The target is a DUF413 domain-containing protein from Aliivibrio.

Target sequence: MRRSVRFYDDNNFPNGFIYHGFSVEEAAILDNYGLTMKGLLDGSLIPESDEEKSFLVGVKNEDKSISLFVQCWLKYYDKL

Starting nanobody, numbered sequentially along the chain: QVQLQESGGGLVQAGGSLKLSCTASGLLSRINALGWFRQIARKKREFVASIIIGNGRTNYLDSVKGRFIISRDDAKNTLYLQMNSLKPEDTAVYYCAAPLVVLDVGDAESYNYWGQGTQVTVSS

Here is the predicted structure of the unmutated complex.
């Protein structure tokens, strides 16, 4: 999974993800990879690795067992 | 989740026009594209048209290009399909659909949410 510039969603999660029911690990995933995950899902980024391809399959099928990225992103969706 | 409801189907003569609507409701922040599919009995659902929400980019089935126009009203969360110069082979149940992931917009298996369908019948 490619790192990105920091992902912010201050409208939905004021002061960052850590204050809104995300663990330290989950918040770090969203902060460092959230823009990559968003771009993969909306089709603006082409997947470059097996991990990125697995992420797309995992979200498409709502399968949290695929990776921590899928778990974290589906949790983010559930809190929106 | 996301609920989709089609309307605007009916009976029309060949050469005529219909405008289909699809109203979306629920958790719409997870939707990045919308599509129209059609189905004749006992056949697979066929891609008709799609639109990417973020950039407005459209795709069409070759046989409907120039006759069908997909559009969207953001304020009403409504997807449209303007169908002109209708032919008897356009007769089908038309479905609105939305994917969780924008991968292959022409593949029905890429779509997670589906409406109930609206019948379009084009008489010769």
């Amino acid at each position: 999974m490619r790192r990105s510039v920091r992902f912010y969603d201050d409208n939905n999660f004021p002061n960052g993800f850590i204050y809104h029911g995300f663990s330290v690990e989950e918040a770090a995933i969203l902060d460092n990879y959230g823009l990559t995950m968003k771009g993969l899902l909306d089709g603006s980024l082409i997947p470059e690795s097996d991990e990125e391809k697995s992420f797309l399959v995992g979200v498409k099928n709502e399968d949290k067992s695929i990776s921590l990225f899928v778990q974290c992103w589906l949790k983010y969706y559930d809190k929106l | 989740q996301v609920q989709l409801q089609e309307s605007g189907g009916g009976l029309v003569q060949a050469g005529g026009s219909l405008k289909l609507s699809c109203t979306a409701s629920g958790l719409l922040s997870r939707i990045n594209a919308l599509g129209w599919f059609r189905q004749i009995a006992r056949k697979k659902r066929e891609f008709v048209a799609s639109i990417i929400i973020g950039n407005g980019r459209t795709n069409y089935l070759d046989s409907v290009k120039g006759r069908f126009i997909i559009s969207r009203d953001d304020a009403k969360n409504t997807l449209y399909l303007q169908m002109n110069s209708l032919k008897p082979e356009d007769t089908a149940v038309y479905y609105c659909a939305a994917p969780l992931v924008v991968l292959d917009v022409g593949d029905a298996e890429s779509y997670n949410y589906w409406g109930q369908g609206t019948q379009v019948t084009v008489s010769s």

All structures and binding effects described here come from computation, and none has been measured.

## Variant 1: position 30

Phenylalanine in place of the binder's Arg30 leaves a far weaker predicted binder than the starting design, which is the first reference. Arg30, in CDR1, lies against target Tyr77 and hydrogen-bonds to its backbone. A phenyl ring cannot make that bond and may be too rigid for the space, but the variant yields no reliable pose to confirm this.

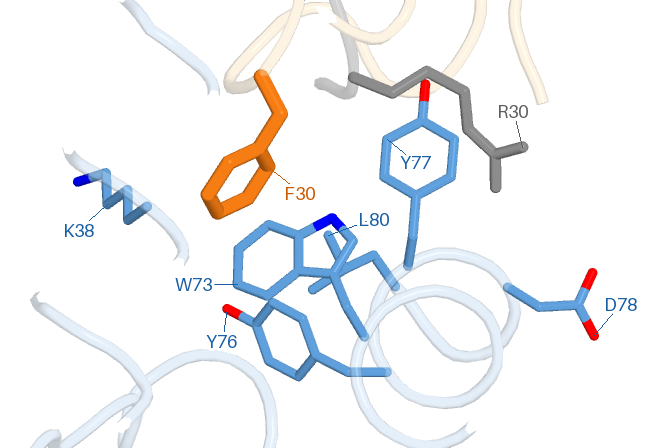
Phenylalanine in place of Arg30 near target Trp73, Tyr77 and Leu80, with the old side chain gray, the new one orange and the target blue. Only one of the repeated predictions is pictured each time, with dashes for its possible hydrogen bonds; some don't hold up in repeat predictions, and the text doesn't count them.

## Variant 2: position 112

The sequence containing glutamine in place of Asn112 is predicted to bind much more loosely. In the reference, this CDR3 asparagine hydrogen-bonds to the backbone of target Lys60. Glutamine carries the same amide one carbon farther out, so the bond may depend on exact reach, although the new complex is too uncertain to tell.

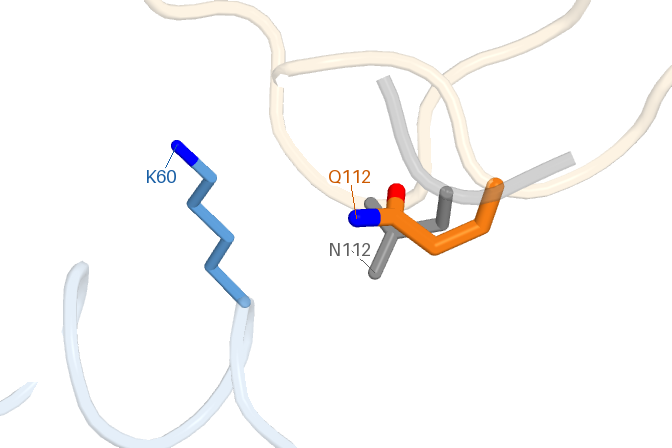
Glutamine in place of Asn112, with target Lys60.

## Variant 3: positions 102 and 112

With leucine in place of Val102 and isoleucine in place of Asn112, predicted affinity falls sharply. Val102, in CDR3, forms a backbone-to-backbone hydrogen bond with target Leu41 and rests against Asp42 and Gly43. Leucine might crowd that close approach, and isoleucine lacks the amide that binds Lys60. No dependable pose emerges, and the two effects cannot be separated.

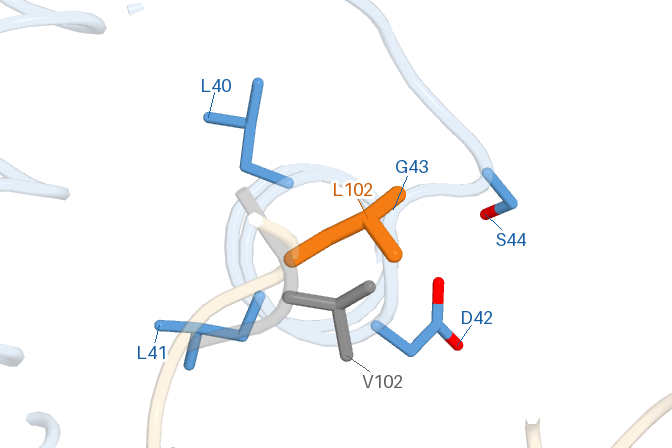
Leucine in place of Val102, laid onto the reference pose beside target Leu41, Asp42 and Gly43.

## Variant 4: position 101

Isoleucine in place of Val101 makes the binder much weaker in the prediction. This CDR3 valine nestles among target Leu41, Leu56, Val59 and Lys60, all helical residues. Isoleucine adds only one carbon, yet the variant cannot be placed with confidence, suggesting a hydrophobic site that valine already fills.

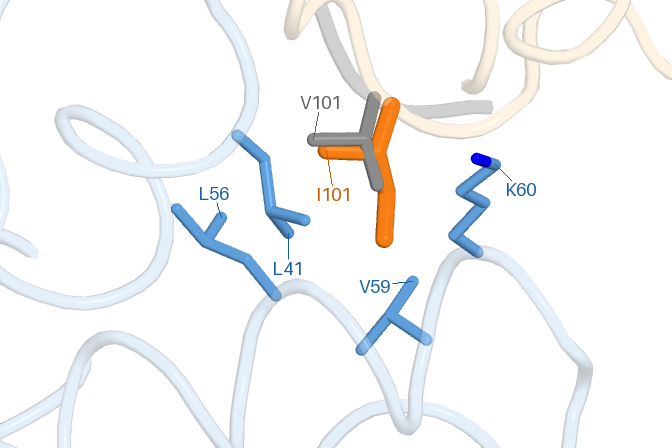
Isoleucine in place of Val101, overlaid on the reference pose among target Leu41, Leu56, Val59 and Lys60.

## Variant 5: position 113

The sequence with aspartate in place of Tyr113 is expected to bind far more loosely. Tyr113 makes no steady contact with the target, and the variant has no trustworthy pose, so contacts do not explain the loss. The ring may support the CDR3 loop, or the new charge may repel target Glu62.

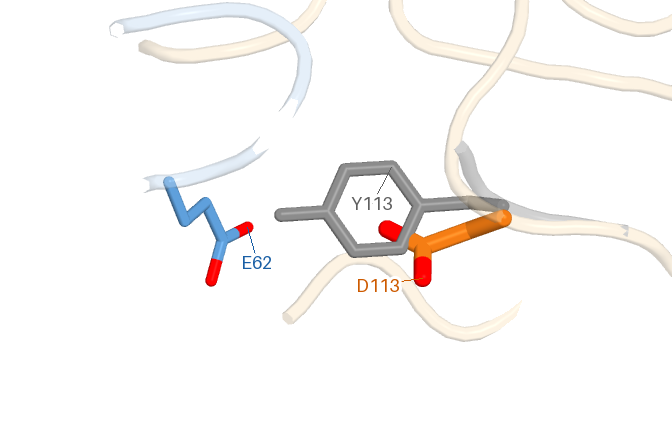
Aspartate in place of Tyr113, laid onto the reference pose with target Glu62.

## Variant 6: position 32

With glycine in place of Asn32, predicted affinity holds about steady. The CDR1 asparagine leans on target Asp42, which glycine only grazes. Binder Arg30 loses its bond and packing with Tyr77 and meets Leu80 instead, while binder Val2 reaches Tyr77 and Leu100 reaches Val59. Gains and losses appear to cancel, and the reference keeps Asn32.

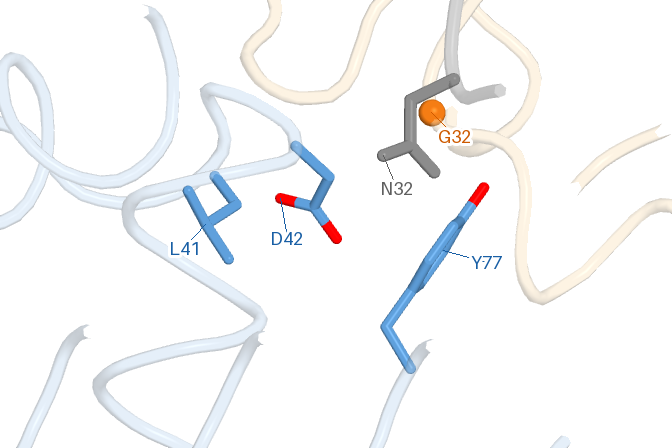
Glycine in place of Asn32, with target Leu41, Asp42 and Tyr77.

## Variant 7: positions 29 and 102

Tyrosine in place of Ser29 and histidine in place of Val102 leave a much weaker predicted binder. Ser29 only brushes target Leu80, whereas Val102 sits close against Leu41, Asp42 and Gly43. Both substitutions add a ring where a small side chain stood. Either could disrupt the fit, and no convincing pose is available to distinguish them.

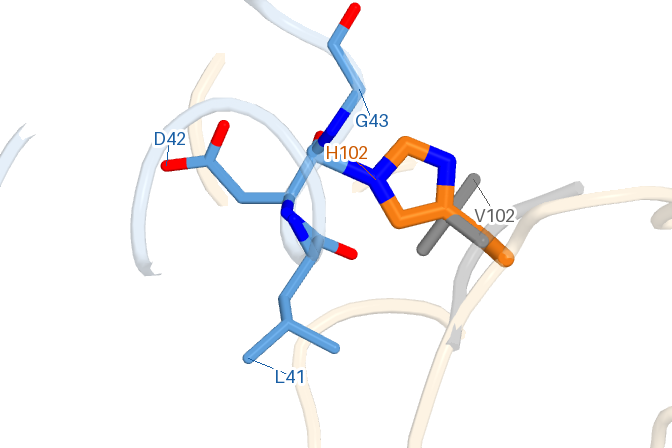
Histidine in place of Val102, with target Leu41, Asp42 and Gly43.

## Variant 8: position 30

The sequence containing isoleucine in place of Arg30 is predicted to bind more tightly. Isoleucine gives up the hydrogen bond to target Tyr77 but still packs against that residue, and binder Leu27 gains contact with Leu80. A compact aliphatic group apparently suits this surface better than a long charged chain or the phenyl ring of variant 1. This design becomes the reference.

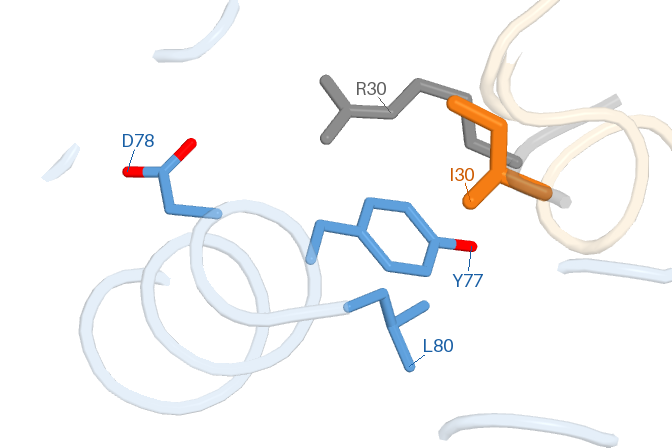
Isoleucine in place of Arg30, with target Tyr77, Asp78 and Leu80.

## Variant 9: positions 32 and 109

With arginine in place of Asn32 and glutamine in place of Glu109, computed affinity drops steeply. Asn32 lies against target Asp42, and Glu109, in CDR3, just reaches Lys60. Arginine could in principle pair with Asp42 but may be too long, while glutamine removes a charge complementary to Lys60. The pose is unreliable, and neither substitution can be singled out.

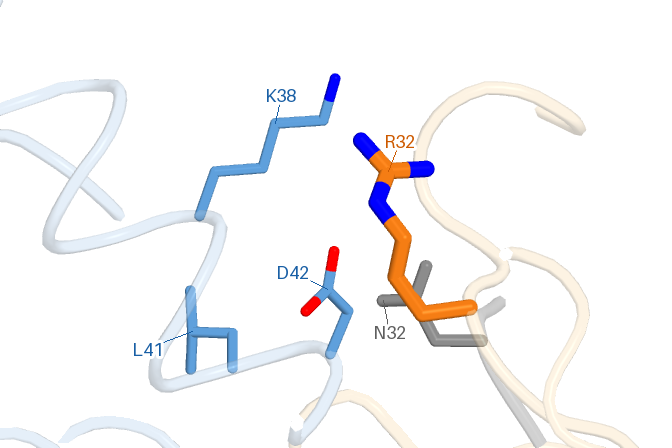
Arginine in place of Asn32, with target Lys38, Leu41 and Asp42.

## Variant 10: position 30

Asparagine in place of Ile30 gives a far weaker binder by prediction. The new side chain touches target Trp73 as well as Tyr77, and binder Leu27 gains both packing and a backbone hydrogen bond with Tyr77. The added contacts do not account for the loss. One possibility is that a polar amide sheds water against these aromatic residues without adequate compensation.

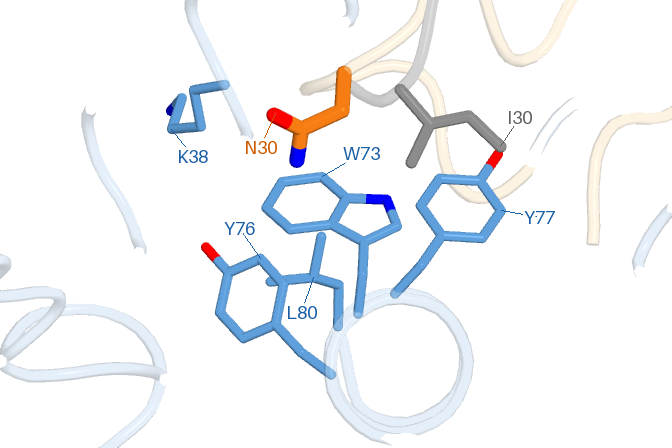
Asparagine in place of Ile30, with target Trp73, Tyr77 and Leu80.

## Variant 11: position 27

The sequence carrying threonine in place of Leu27 binds more tightly in the model. Both side chains rest on target Leu80, so the contacts offer no clear reason. The shorter, branched threonine may fit CDR1 better while retaining a methyl group for packing. Thr27 joins Ile30 in the reference.

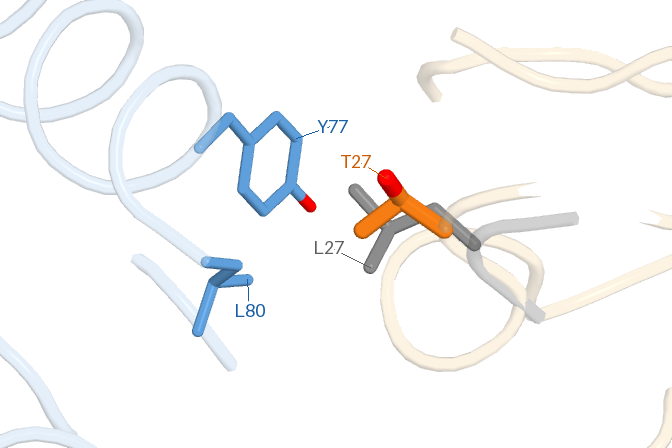
Threonine in place of Leu27, with target Tyr77 and Leu80.

## Variant 12: positions 30 and 32

With arginine in place of Ile30 and alanine in place of Asn32, predicted affinity falls a long way. The reference residues pack against target Tyr77 and Asp42, respectively, while the variant finds no credible pose. Restoring arginine undoes an earlier gain and alanine shortens the side chain facing Asp42, but the share due to each is unknown.

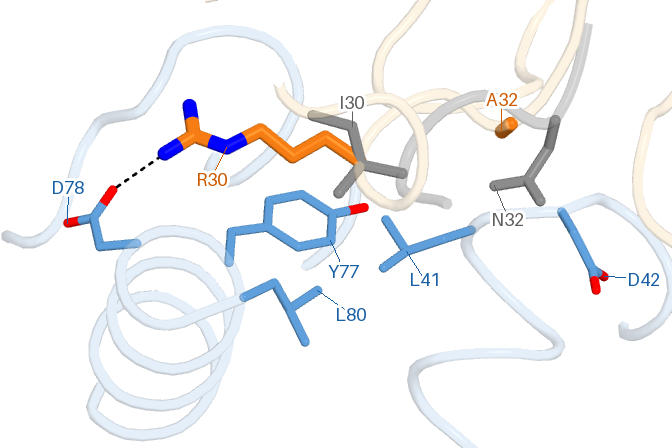
Arginine in place of Ile30 and alanine in place of Asn32, with target Leu41, Asp42, Tyr77 and Leu80.

## Variant 13: position 30

Glycine in place of Ile30 leaves a weaker predicted binder. Lacking a side chain, it only skims target Tyr77 and Leu80. Binder Tyr113 now meets Tyr77 and Leu100 meets Val59, but Val101 loses contact with target Leu56. The isoleucine therefore seems to provide useful packing and perhaps helps keep CDR3 seated.

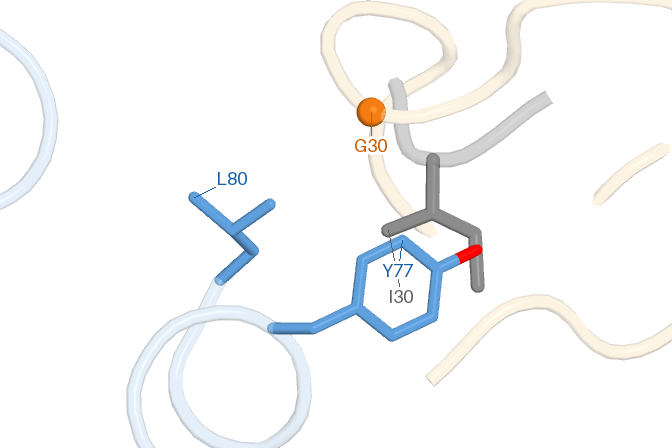
Glycine in place of Ile30, with target Tyr77 and Leu80.

## Variant 14: position 56

The sequence containing serine in place of the binder's Gly56 is predicted to bind about as tightly as the reference. Neither residue at this CDR2 position touches the target consistently, which probably explains the indifference. Glycine is retained.

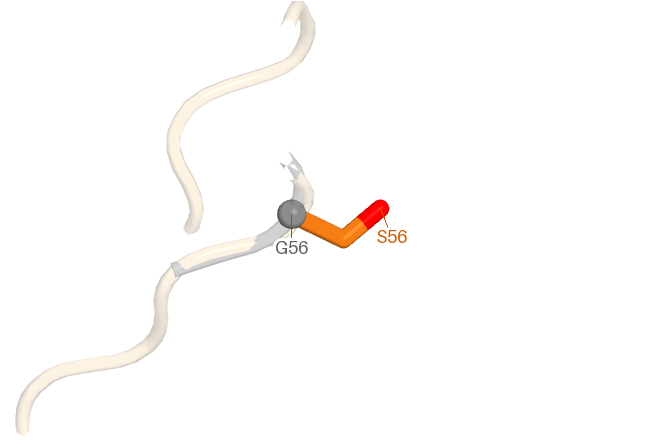
Serine in place of binder Gly56, with no target residue near enough to draw.

## Variant 15: positions 54 and 99

With valine in place of Gly54 and alanine in place of Pro99, predicted affinity rises greatly. Val54 brings CDR2 against target Asp42, where glycine made no steady contact, and binder Asn32 now reaches Leu41 too. Position 99 has no lasting target contact before or after, but removing proline may let CDR3 settle differently. The gain belongs to the pair, and both substitutions enter the reference.

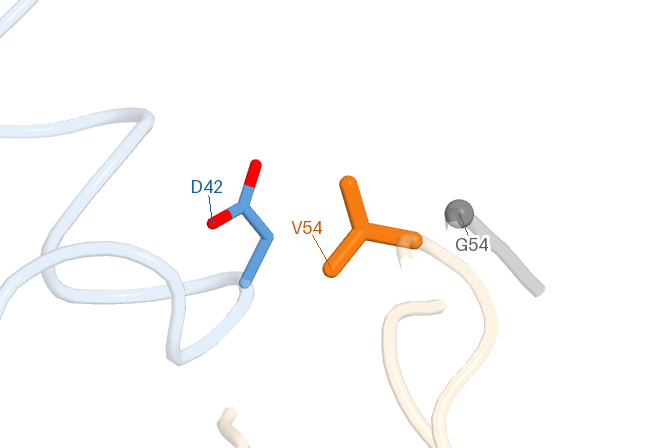
Valine in place of Gly54, with target Asp42.

## Variant 16: positions 27 and 32

Serine in place of both Thr27 and Asn32 leaves the binder weaker in the prediction. Ser27, lacking threonine's methyl group, scarcely meets target Leu80. Ser32 stays against Asp42 and exchanges packing on Leu41 for a hydrogen bond to its backbone. The lost packing may outweigh the new bond, though the substitutions are not tested separately. The reference stands.

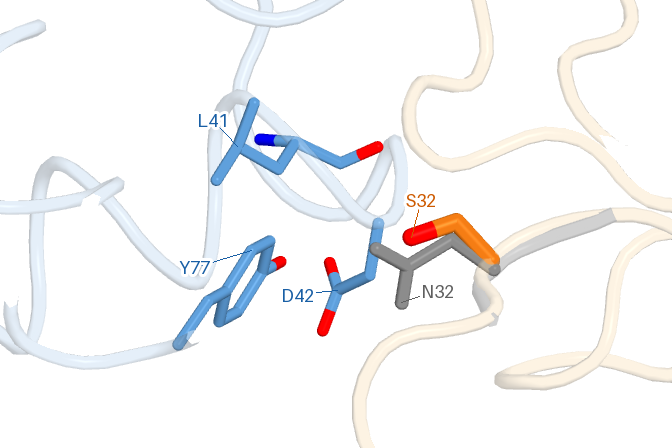
Serine in place of Asn32, with target Leu41, Asp42 and Tyr77.

## The final design

Variant 15 is the best overall. It carries Thr27, Ile30, Val54 and Ala99, has a confidently modelled interface, and is predicted to bind far more strongly than the starting nanobody.

Final sequence: QVQLQESGGGLVQAGGSLKLSCTASGTLSIINALGWFRQIARKKREFVASIIIVNGRTNYLDSVKGRFIISRDDAKNTLYLQMNSLKPEDTAVYYCAAALVVLDVGDAESYNYWGQGTQVTVSS

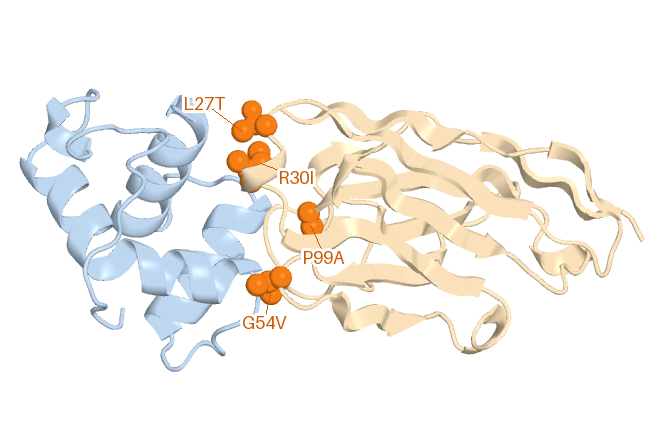
The final complex, with the target pale blue, the binder pale orange and the side chains that differ from the start as orange spheres.

## What the target favors

The predictions favor keeping the CDR3 core as it is. Val101 fits among target Leu41, Leu56, Val59 and Lys60, Val102 holds a backbone bond to Leu41, and the short amide of Asn112 bonds to the Lys60 backbone. Alongside them, binder Leu100 packs against target Glu62, and Leu103 against Leu56 and Val57, though neither is varied here.

Around this core, the models prefer compact, branched side chains: isoleucine at 30 against target Tyr77, threonine at 27 against Leu80, and valine at 54 against Asp42, the last tested only with Ala99. Binder Asn32 packs on target Leu41 and Asp42, although glycine is tolerated there in the starting design.

The predictions argue against lengthening Val101 or Asn112, putting phenylalanine, asparagine or glycine at 30, and replacing Tyr113 with aspartate. Larger residues at 102 also look unfavorable, though only in paired substitutions. On this surface, a close fit appears to count for more than additional hydrogen bonds.